Scientist: The target is a BON domain protein from Planctomycetaceae, and the surface our nanobody covers takes in a helix, a strand and the loop between them. Numbering runs sequentially along each chain, without an antibody scheme.

The target sequence is: MELQKEARIVLAPNPEHQLIARIKRVLRSTGYDALSHIRVAVEQNVVRLEGQVPTYFLKQVAQTQVLSINEVRSVINNLVVEDGYVGHF

The starting nanobody is: EVQLVESGGGVVQPGGSLRLSCAASGFTLGTHPMYWYRQAAGIERELIASINYGGSTDYADSVKGRFTISRDNSENTMYLQMNSLRAEDTGLYYCVKFVLLSPRRNGAKKVWGQGTLVTVSS

Backbone model:
């Protein structure tokens, strides 16, 4: 069954999907692995970031890198700084 | 309200130099990150220089070694020193600050100046 083949042929990227892909590439290019798992949503060139990062530094890096993309109007930064789930039993 | 006004653009021959200024109002420059973008005709705006909280600077490969970002807090002004100018440096130059969307919201947007035109031609 070639369902996967048919699905790949049918989909044309929309402009928001293309911007999401570019944002994810920019976040990967930072070299900080934690930024590779951020969830990204785009509406009318407003970017929403969600997920967890281990430090405030990385929360700000993500925001700054995404906002530097010319097409991005603004960033809503809902990233949560992880307090660390260290073994406490 | 944050406002940014660029100046210092003009016409210069290849190999020449210009210094652009970005006068800031509505905030004190201090150590706030600041950015220079440029836009040549027919292409997207390009981030070319930044100065970060600690005063460290970063540059696009196309300008590295030729351009220097700096600031003078006594004048509340950021500068872009442009040396060894080339025809491809022709364009509209903008200074930019990232500002919070609101005190309680996590998020930021760009504030742009109006731009200053640099023309490099024989």
């Amino acid at each position: 069954m070639e369902l996967q083949k048919e699905a790949r042929i049918v989909l044309a990227p929309n402009p928001e999907h293309q911007l999401i892909a570019r944002i994810k590439r920019v976040l990967r290019s930072t070299g900080y692995d934690a930024l590779s798992h951020i969830r990204v949503a785009v509406e009318q060139n407003v970017v929403r970031l969600e997920g967890q990062v281990p430090t405030y530094f990385l929360k700000q890096v993500a925001q700054t890198q995404v906002l530097s993309i010319n097409e991005v109007r603004s960033v809503i930064n809902n990233l949560v700084v992880e307090d660390g789930y260290v073994g406490h039993f | 309200e944050v406002q940014l006004v660029e100046s210092g653009g003009g016409v210069v021959q290849p190999g020449g130099s210009l210094r652009l200024s970005c006068a800031a109002s509505g905030f004190t420059l201090g150590t706030h990150p600041m950015y220079w973008y440029r836009q040549a005709a027919g292409i997207e705006r390009e981030l070319i220089a930044s100065i970060n909280y600690g005063g460290s600077t970063d540059y696009a490969d196309s300008v590295k070694g030729r351009f220097t970002i700096s600031r003078d807090n006594s004048e509340n002004t950021m500068y872009l020193q442009m040396n060894s100018l080339r025809a491809e440096d022709t364009g509209l130059y903008y200074c930019v600050k990232f500002v919070l969307l609101s005190p309680r919201r996590n998020g930021a947007k760009k504030v742009w100046g109006q731009g200053t035109l640099v023309t490099v031609s024989s």

Colleague: Every structure and binding effect here is computed, and none is measured.

Scientist: What does Leu101Ile with Gly107Gln in the nanobody do to binding?

Colleague: It weakens predicted binding. Both CDR3 residues start in light contact with the target's strand around Val75 and Ile76. The mutant has no reliable bound model, so its contacts cannot tell us which mutation matters.

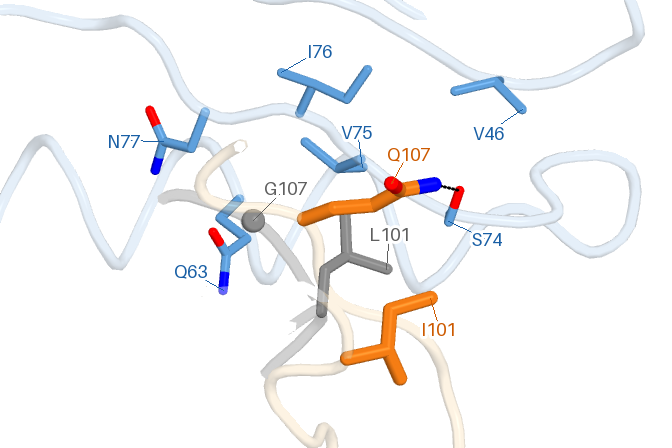
Gly107Gln and Leu101Ile near target Gln63 and Ser74 to Asn77, with old side chains gray, new ones orange and target residues blue. In every panel, a dashed line is a polar contact in that particular model; the text follows the consensus of the predictions, so the two can differ.

Scientist: Does Leu101Ile with Asn106Asp strengthen or weaken the complex?

Colleague: It is predicted to weaken it. Binder Asn106 rests against target Lys59 and Asn77 and pairs with the latter's backbone. Aspartate might seem to suit a nearby lysine, but the mutant's placement is uncertain. Both mutants so far share Leu101Ile, though neither isolates it.

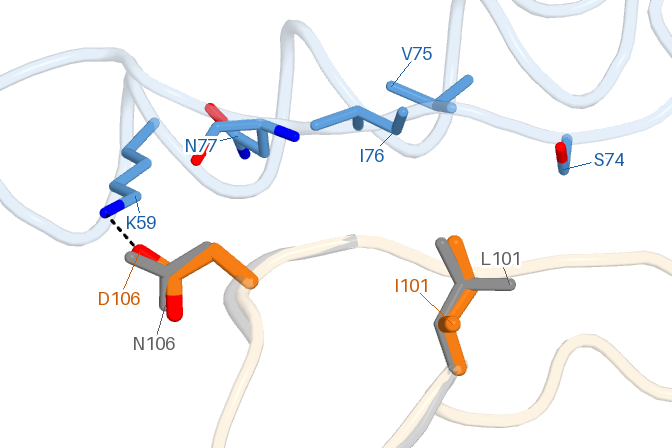
Asn106Asp and Leu101Ile beside target Lys59 and Ser74 to Asn77.

Scientist: Is Phe98Leu with Lys110Gln harmful or helpful?

Colleague: Very harmful, by prediction. In CDR3, Phe98 lies against target Thr64, Leu67 and Ser68, while Lys110 hydrogen-bonds to the backbone of target Leu67, Ile69 and Val72. No dependable pose emerges for the mutant. Leucine offers less surface, and glutamine lacks the positive charge that suits carbonyls at a helix end, so either could contribute.

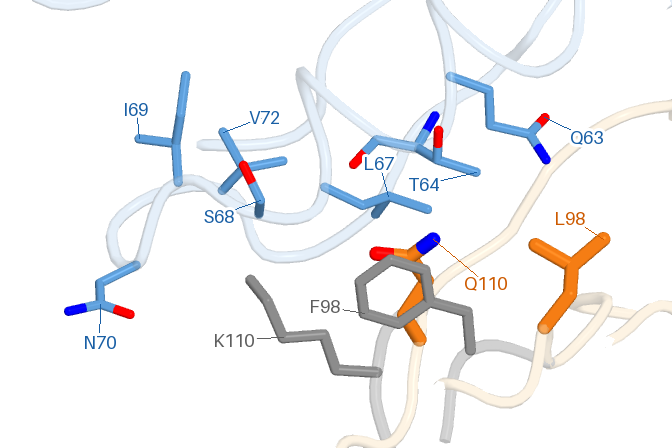
Phe98Leu and Lys110Gln with target Thr64, Leu67, Ser68, Ile69 and Val72.

Scientist: How would you classify Tyr35Arg with Tyr53Trp: enhancing, neutral or detrimental?

Colleague: Enhancing for predicted affinity, and this becomes the best design so far. In CDR1, Tyr35 only grazes target Thr64, whereas the long, flexible arginine hydrogen-bonds to target Ser68. Framework Tyr37 also gains contact with target Asn70. Neither ring at CDR2 position 53 makes a lasting contact in this comparison. The new bond is a plausible cause, but the mutations arrive together.

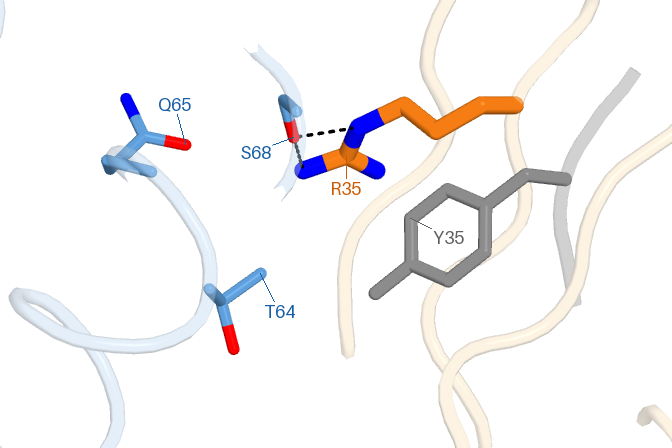
Tyr35Arg beside target Thr64, Gln65 and Ser68.

Scientist: With those two kept, does binding get worse or better with Gly107Val?

Colleague: Better, the prediction says, so valine joins the best design so far. Both residues merely brush the target's strand, and contacts don't explain the gain. A beta-branched residue may favor the extended backbone that lets its neighbors, Asn106 and Ala108, pair with target Asn77 and Val75.

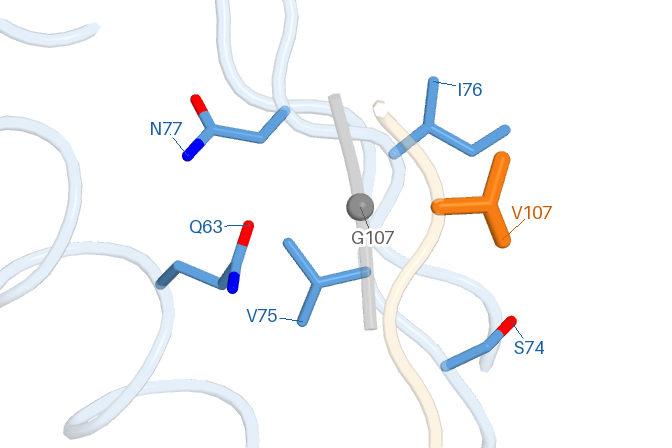
Gly107Val with target Gln63 and Ser74 to Asn77.

Scientist: Does Arg35Tyr with Lys109Trp cost us anything?

Colleague: Yes, a great deal of predicted binding. It removes the arginine that bonds to target Ser68 and puts a bulky ring where binder Lys109 now skims target Leu67, Arg73 and Ser74. The mutant cannot be placed reliably, and the two effects aren't separable.

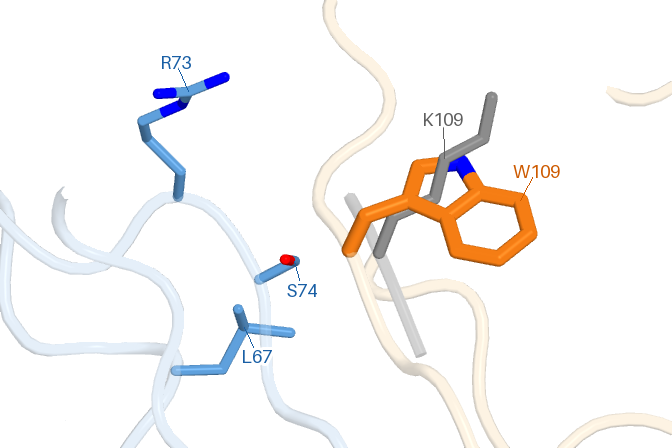
Lys109Trp near target Leu67, Arg73 and Ser74.

Scientist: What does Arg35Tyr do when paired with Arg104Asn?

Colleague: It sharply weakens modelled binding. Tyrosine trades the bond to target Ser68 for a faint touch on Thr64, and binder position 104 loses its slight contact with target Ile76. Binder Pro33 and Tyr37 also stop packing against target Thr64 and Asn70, respectively. That fits a supporting role for Arg35, though Arg104Asn may contribute.

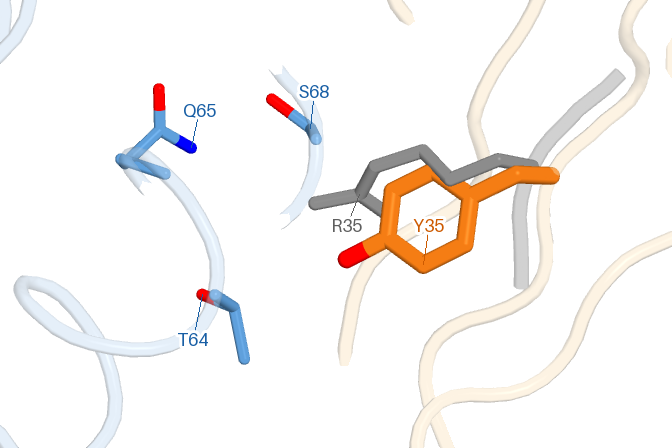
Arg35Tyr beside target Thr64, Gln65 and Ser68.

Scientist: Does Asn52Leu strengthen or weaken the complex?

Colleague: It weakens it greatly in the prediction. Asn52 in CDR2 hardly reaches target Gln65, and leucine holds no contact. Binder Pro33 and Tyr37 lose their packing, and Arg35 loses its bond to target Ser68. The small polar residue may help seat that whole face of the nanobody.

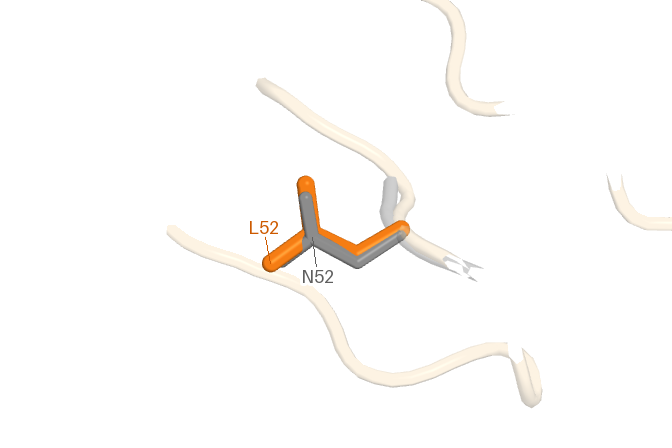
Asn52Leu, with the old binder laid onto the new pose and no target residue close enough to draw.

Scientist: Is Arg35Thr harmful or helpful?

Colleague: It is predicted to be very harmful, and the bound arrangement becomes uncertain. This single mutation shows that Arg35 matters in its own right. Threonine can form hydrogen bonds, but is probably too short to reach target Ser68.

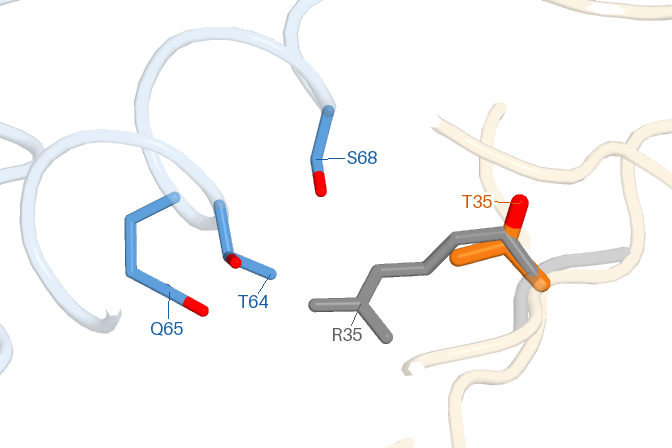
Arg35Thr laid onto the earlier design's pose, with target Thr64, Gln65 and Ser68.

Scientist: Is Lys110Tyr enhancing, neutral or detrimental for affinity?

Colleague: Strongly detrimental, as computed. Lysine lays its chain along target Leu67 and offers its amino group to backbone oxygens where the helix turns into the loop. The mutant has no trustworthy pose, but a rigid, neutral ring presumably cannot reproduce those bonds.

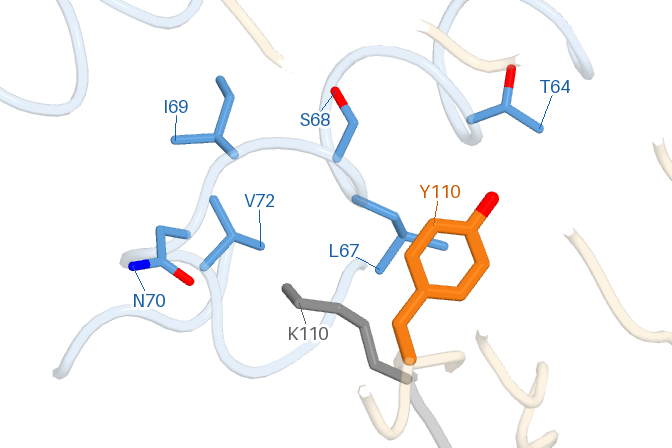
Lys110Tyr with target Leu67, Ser68, Ile69, Asn70 and Val72.

Scientist: Does binding get worse or better with Trp53Ser?

Colleague: Much worse, by prediction. In the best design so far, binder Trp53 now sits against Gln60 and Thr64 on the target's helix. Serine keeps neither contact, probably because it is too small, and binder Pro33 also comes off Thr64.

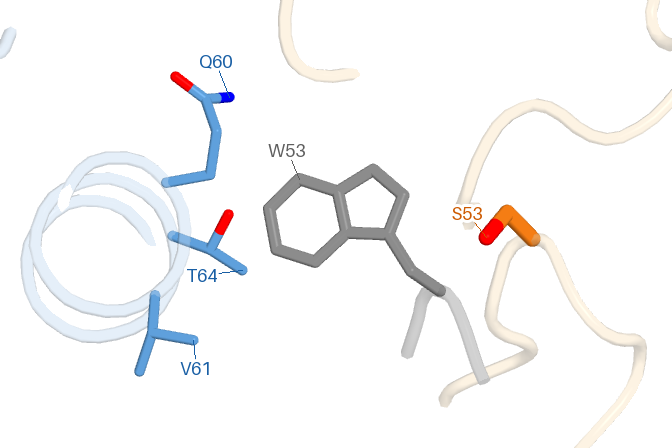
Trp53Ser near target Gln60, Val61 and Thr64.

Scientist: Does Trp53Phe cost us anything?

Colleague: Yes, predicted binding falls, though less than with serine. Phenylalanine keeps the contact with target Gln60 but loses Thr64, which suggests that the larger double ring is needed to span a turn of the helix.

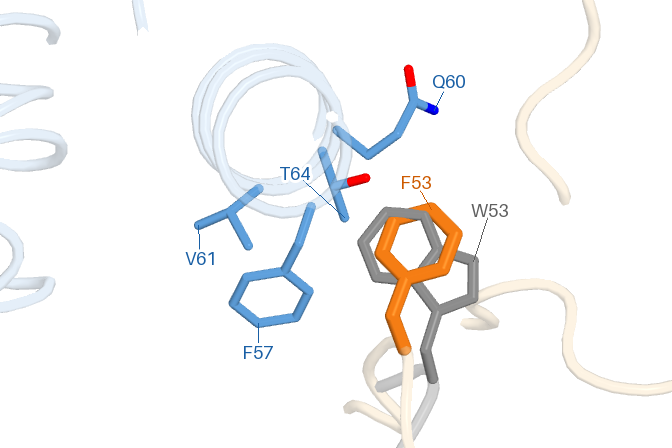
Trp53Phe with target Phe57, Gln60, Val61 and Thr64.

Scientist: What does Trp53Leu with Lys109Trp do to binding?

Colleague: It is expected to weaken it greatly. Leucine gives up target Gln60 and Thr64. The new Trp109 presses on target Ser74, which lysine only skims, but that doesn't rescue the pair. Losing Trp53 is a likely cause, given the single mutations there, although Trp109 may add to it.

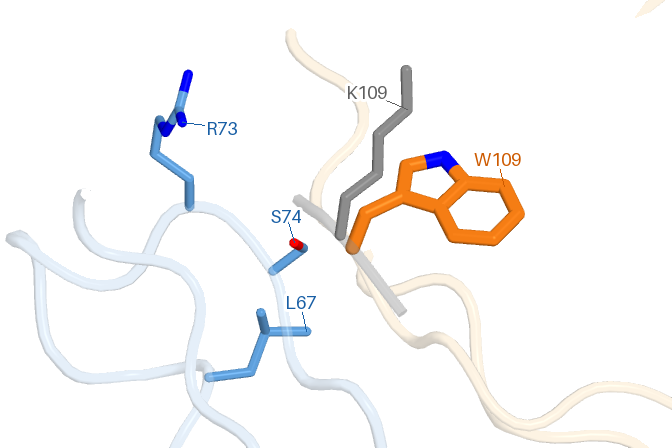
Lys109Trp beside target Leu67, Arg73 and Ser74.

Scientist: Does Asn106Gln with Val107Ala strengthen or weaken the complex?

Colleague: It weakens the modelled complex a great deal. In the best design so far, Asn106 hydrogen-bonds to target Asn78. The longer glutamine bonds to target Lys59 instead, while keeping the backbone pairing with Asn77. Alanine loses valine's branching and its faint touch on target Ser74. Either mutation could matter.

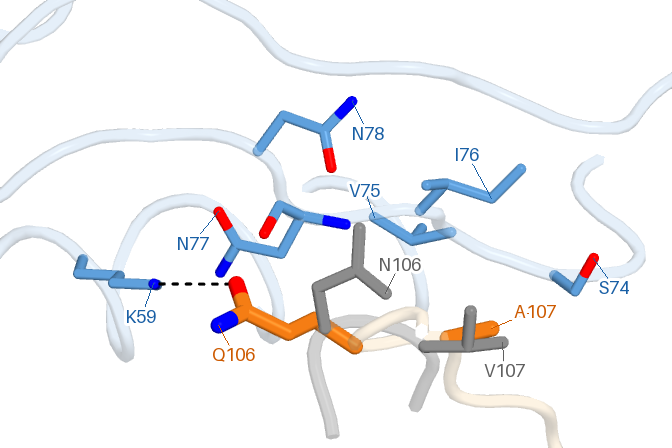
Asn106Gln and Val107Ala with target Lys59 and Ser74 to Asn78.

Scientist: Is Phe98Tyr with Lys109Gly harmful or helpful?

Colleague: Very harmful, according to the prediction. Tyr98 keeps target Thr64 and Leu67 but loses Ser68, and the bonds from binder Arg35 to Ser68 and binder Asn106 to Asn78 disappear. New packing by binder Tyr37, Arg45 and Asn106 doesn't compensate. Gly109 keeps lysine's light contacts, so I suspect the added hydroxyl disturbs the fit on the helix.

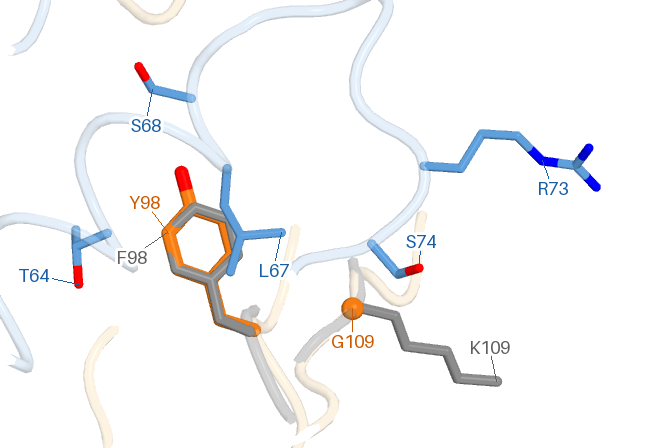
Phe98Tyr and Lys109Gly with target Thr64, Leu67, Ser68, Arg73 and Ser74.

Scientist: How would you classify the effect of Asn106Thr on affinity?

Colleague: Strongly detrimental, as modelled. The backbone pairing with target Asn77 survives, but the hydrogen bond to Asn78 goes. Asparagine's amide and its particular length seem to suit this end of the strand.

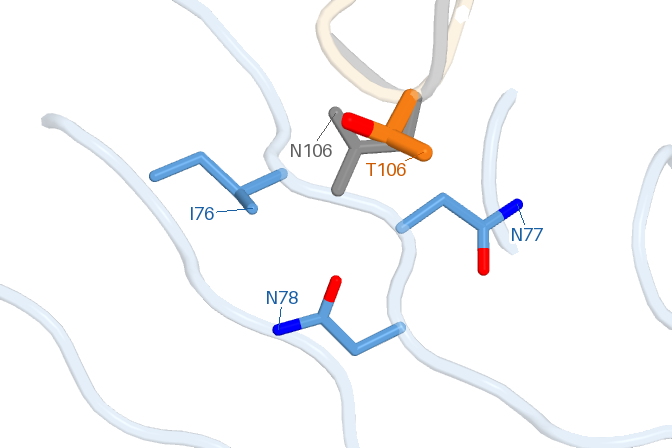
Asn106Thr beside target Ile76, Asn77 and Asn78.

Scientist: Does binding get worse or better with Pro103Ala and Lys109Gly?

Colleague: Better, by prediction, and both are kept. Binder position 103 has no lasting contact before or after, and Gly109 brushes the same target residues as lysine. The gains lie elsewhere: binder Asn106 settles against target Asn77, and Lys110 adds a bond to the backbone of target Asn70. A more flexible CDR3 may seat itself better, but neither mutation can take the credit alone.

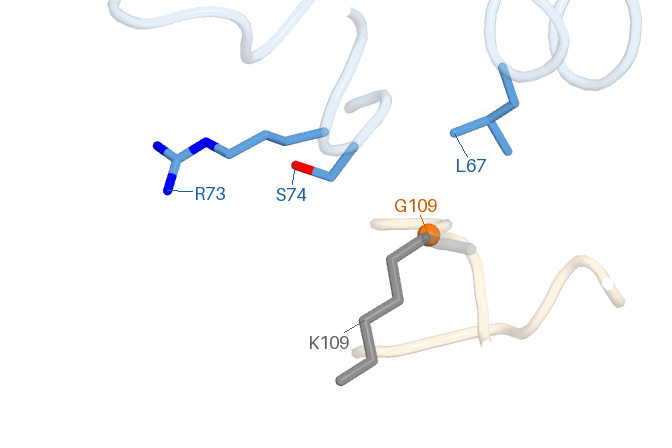
Lys109Gly near target Leu67, Arg73 and Ser74.

Scientist: Which design is best overall?

Colleague: The one carrying Tyr35Arg, Tyr53Trp, Pro103Ala, Gly107Val and Lys109Gly. Its predicted binding is far better than the starting nanobody's, and its interface is modelled with confidence.

Its sequence is: EVQLVESGGGVVQPGGSLRLSCAASGFTLGTHPMRWYRQAAGIERELIASINWGGSTDYADSVKGRFTISRDNSENTMYLQMNSLRAEDTGLYYCVKFVLLSARRNVAGKVWGQGTLVTVSS

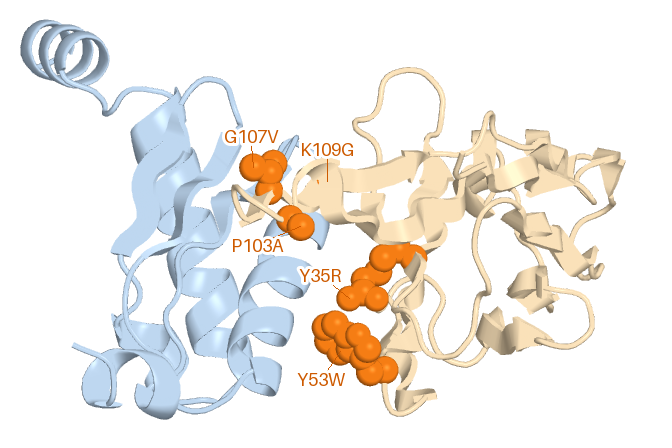
The whole final complex, with the target pale blue, the binder pale orange and side chains that differ from the start as orange spheres.

Scientist: What does this target want from a binder?

Colleague: Along the helix, the predictions favor a broad tryptophan at binder position 53 over target Gln60, Val61 and Thr64, and phenylalanine at 98 over Thr64, Leu67 and Ser68. They favor arginine at 35 to reach Ser68. Binder Pro33, Tyr37 and Arg45 add contacts with target Thr64, Ser68 and Asn70, respectively, and Asn52 seems to help indirectly. Where the helix ends, they favor lysine at 110 to meet the target's exposed backbone.

Along the strand, they favor backbone pairing through binder Asn106 and Ala108, with valine between them, and alanine at 103 together with glycine at 109. They argue against smaller residues at 53, threonine at 35 or 106, leucine at 52 and tyrosine at 110. Replacing Phe98, restoring Tyr35, and introducing Ile101 or Trp109 also fare poorly, though only paired mutations speak to those.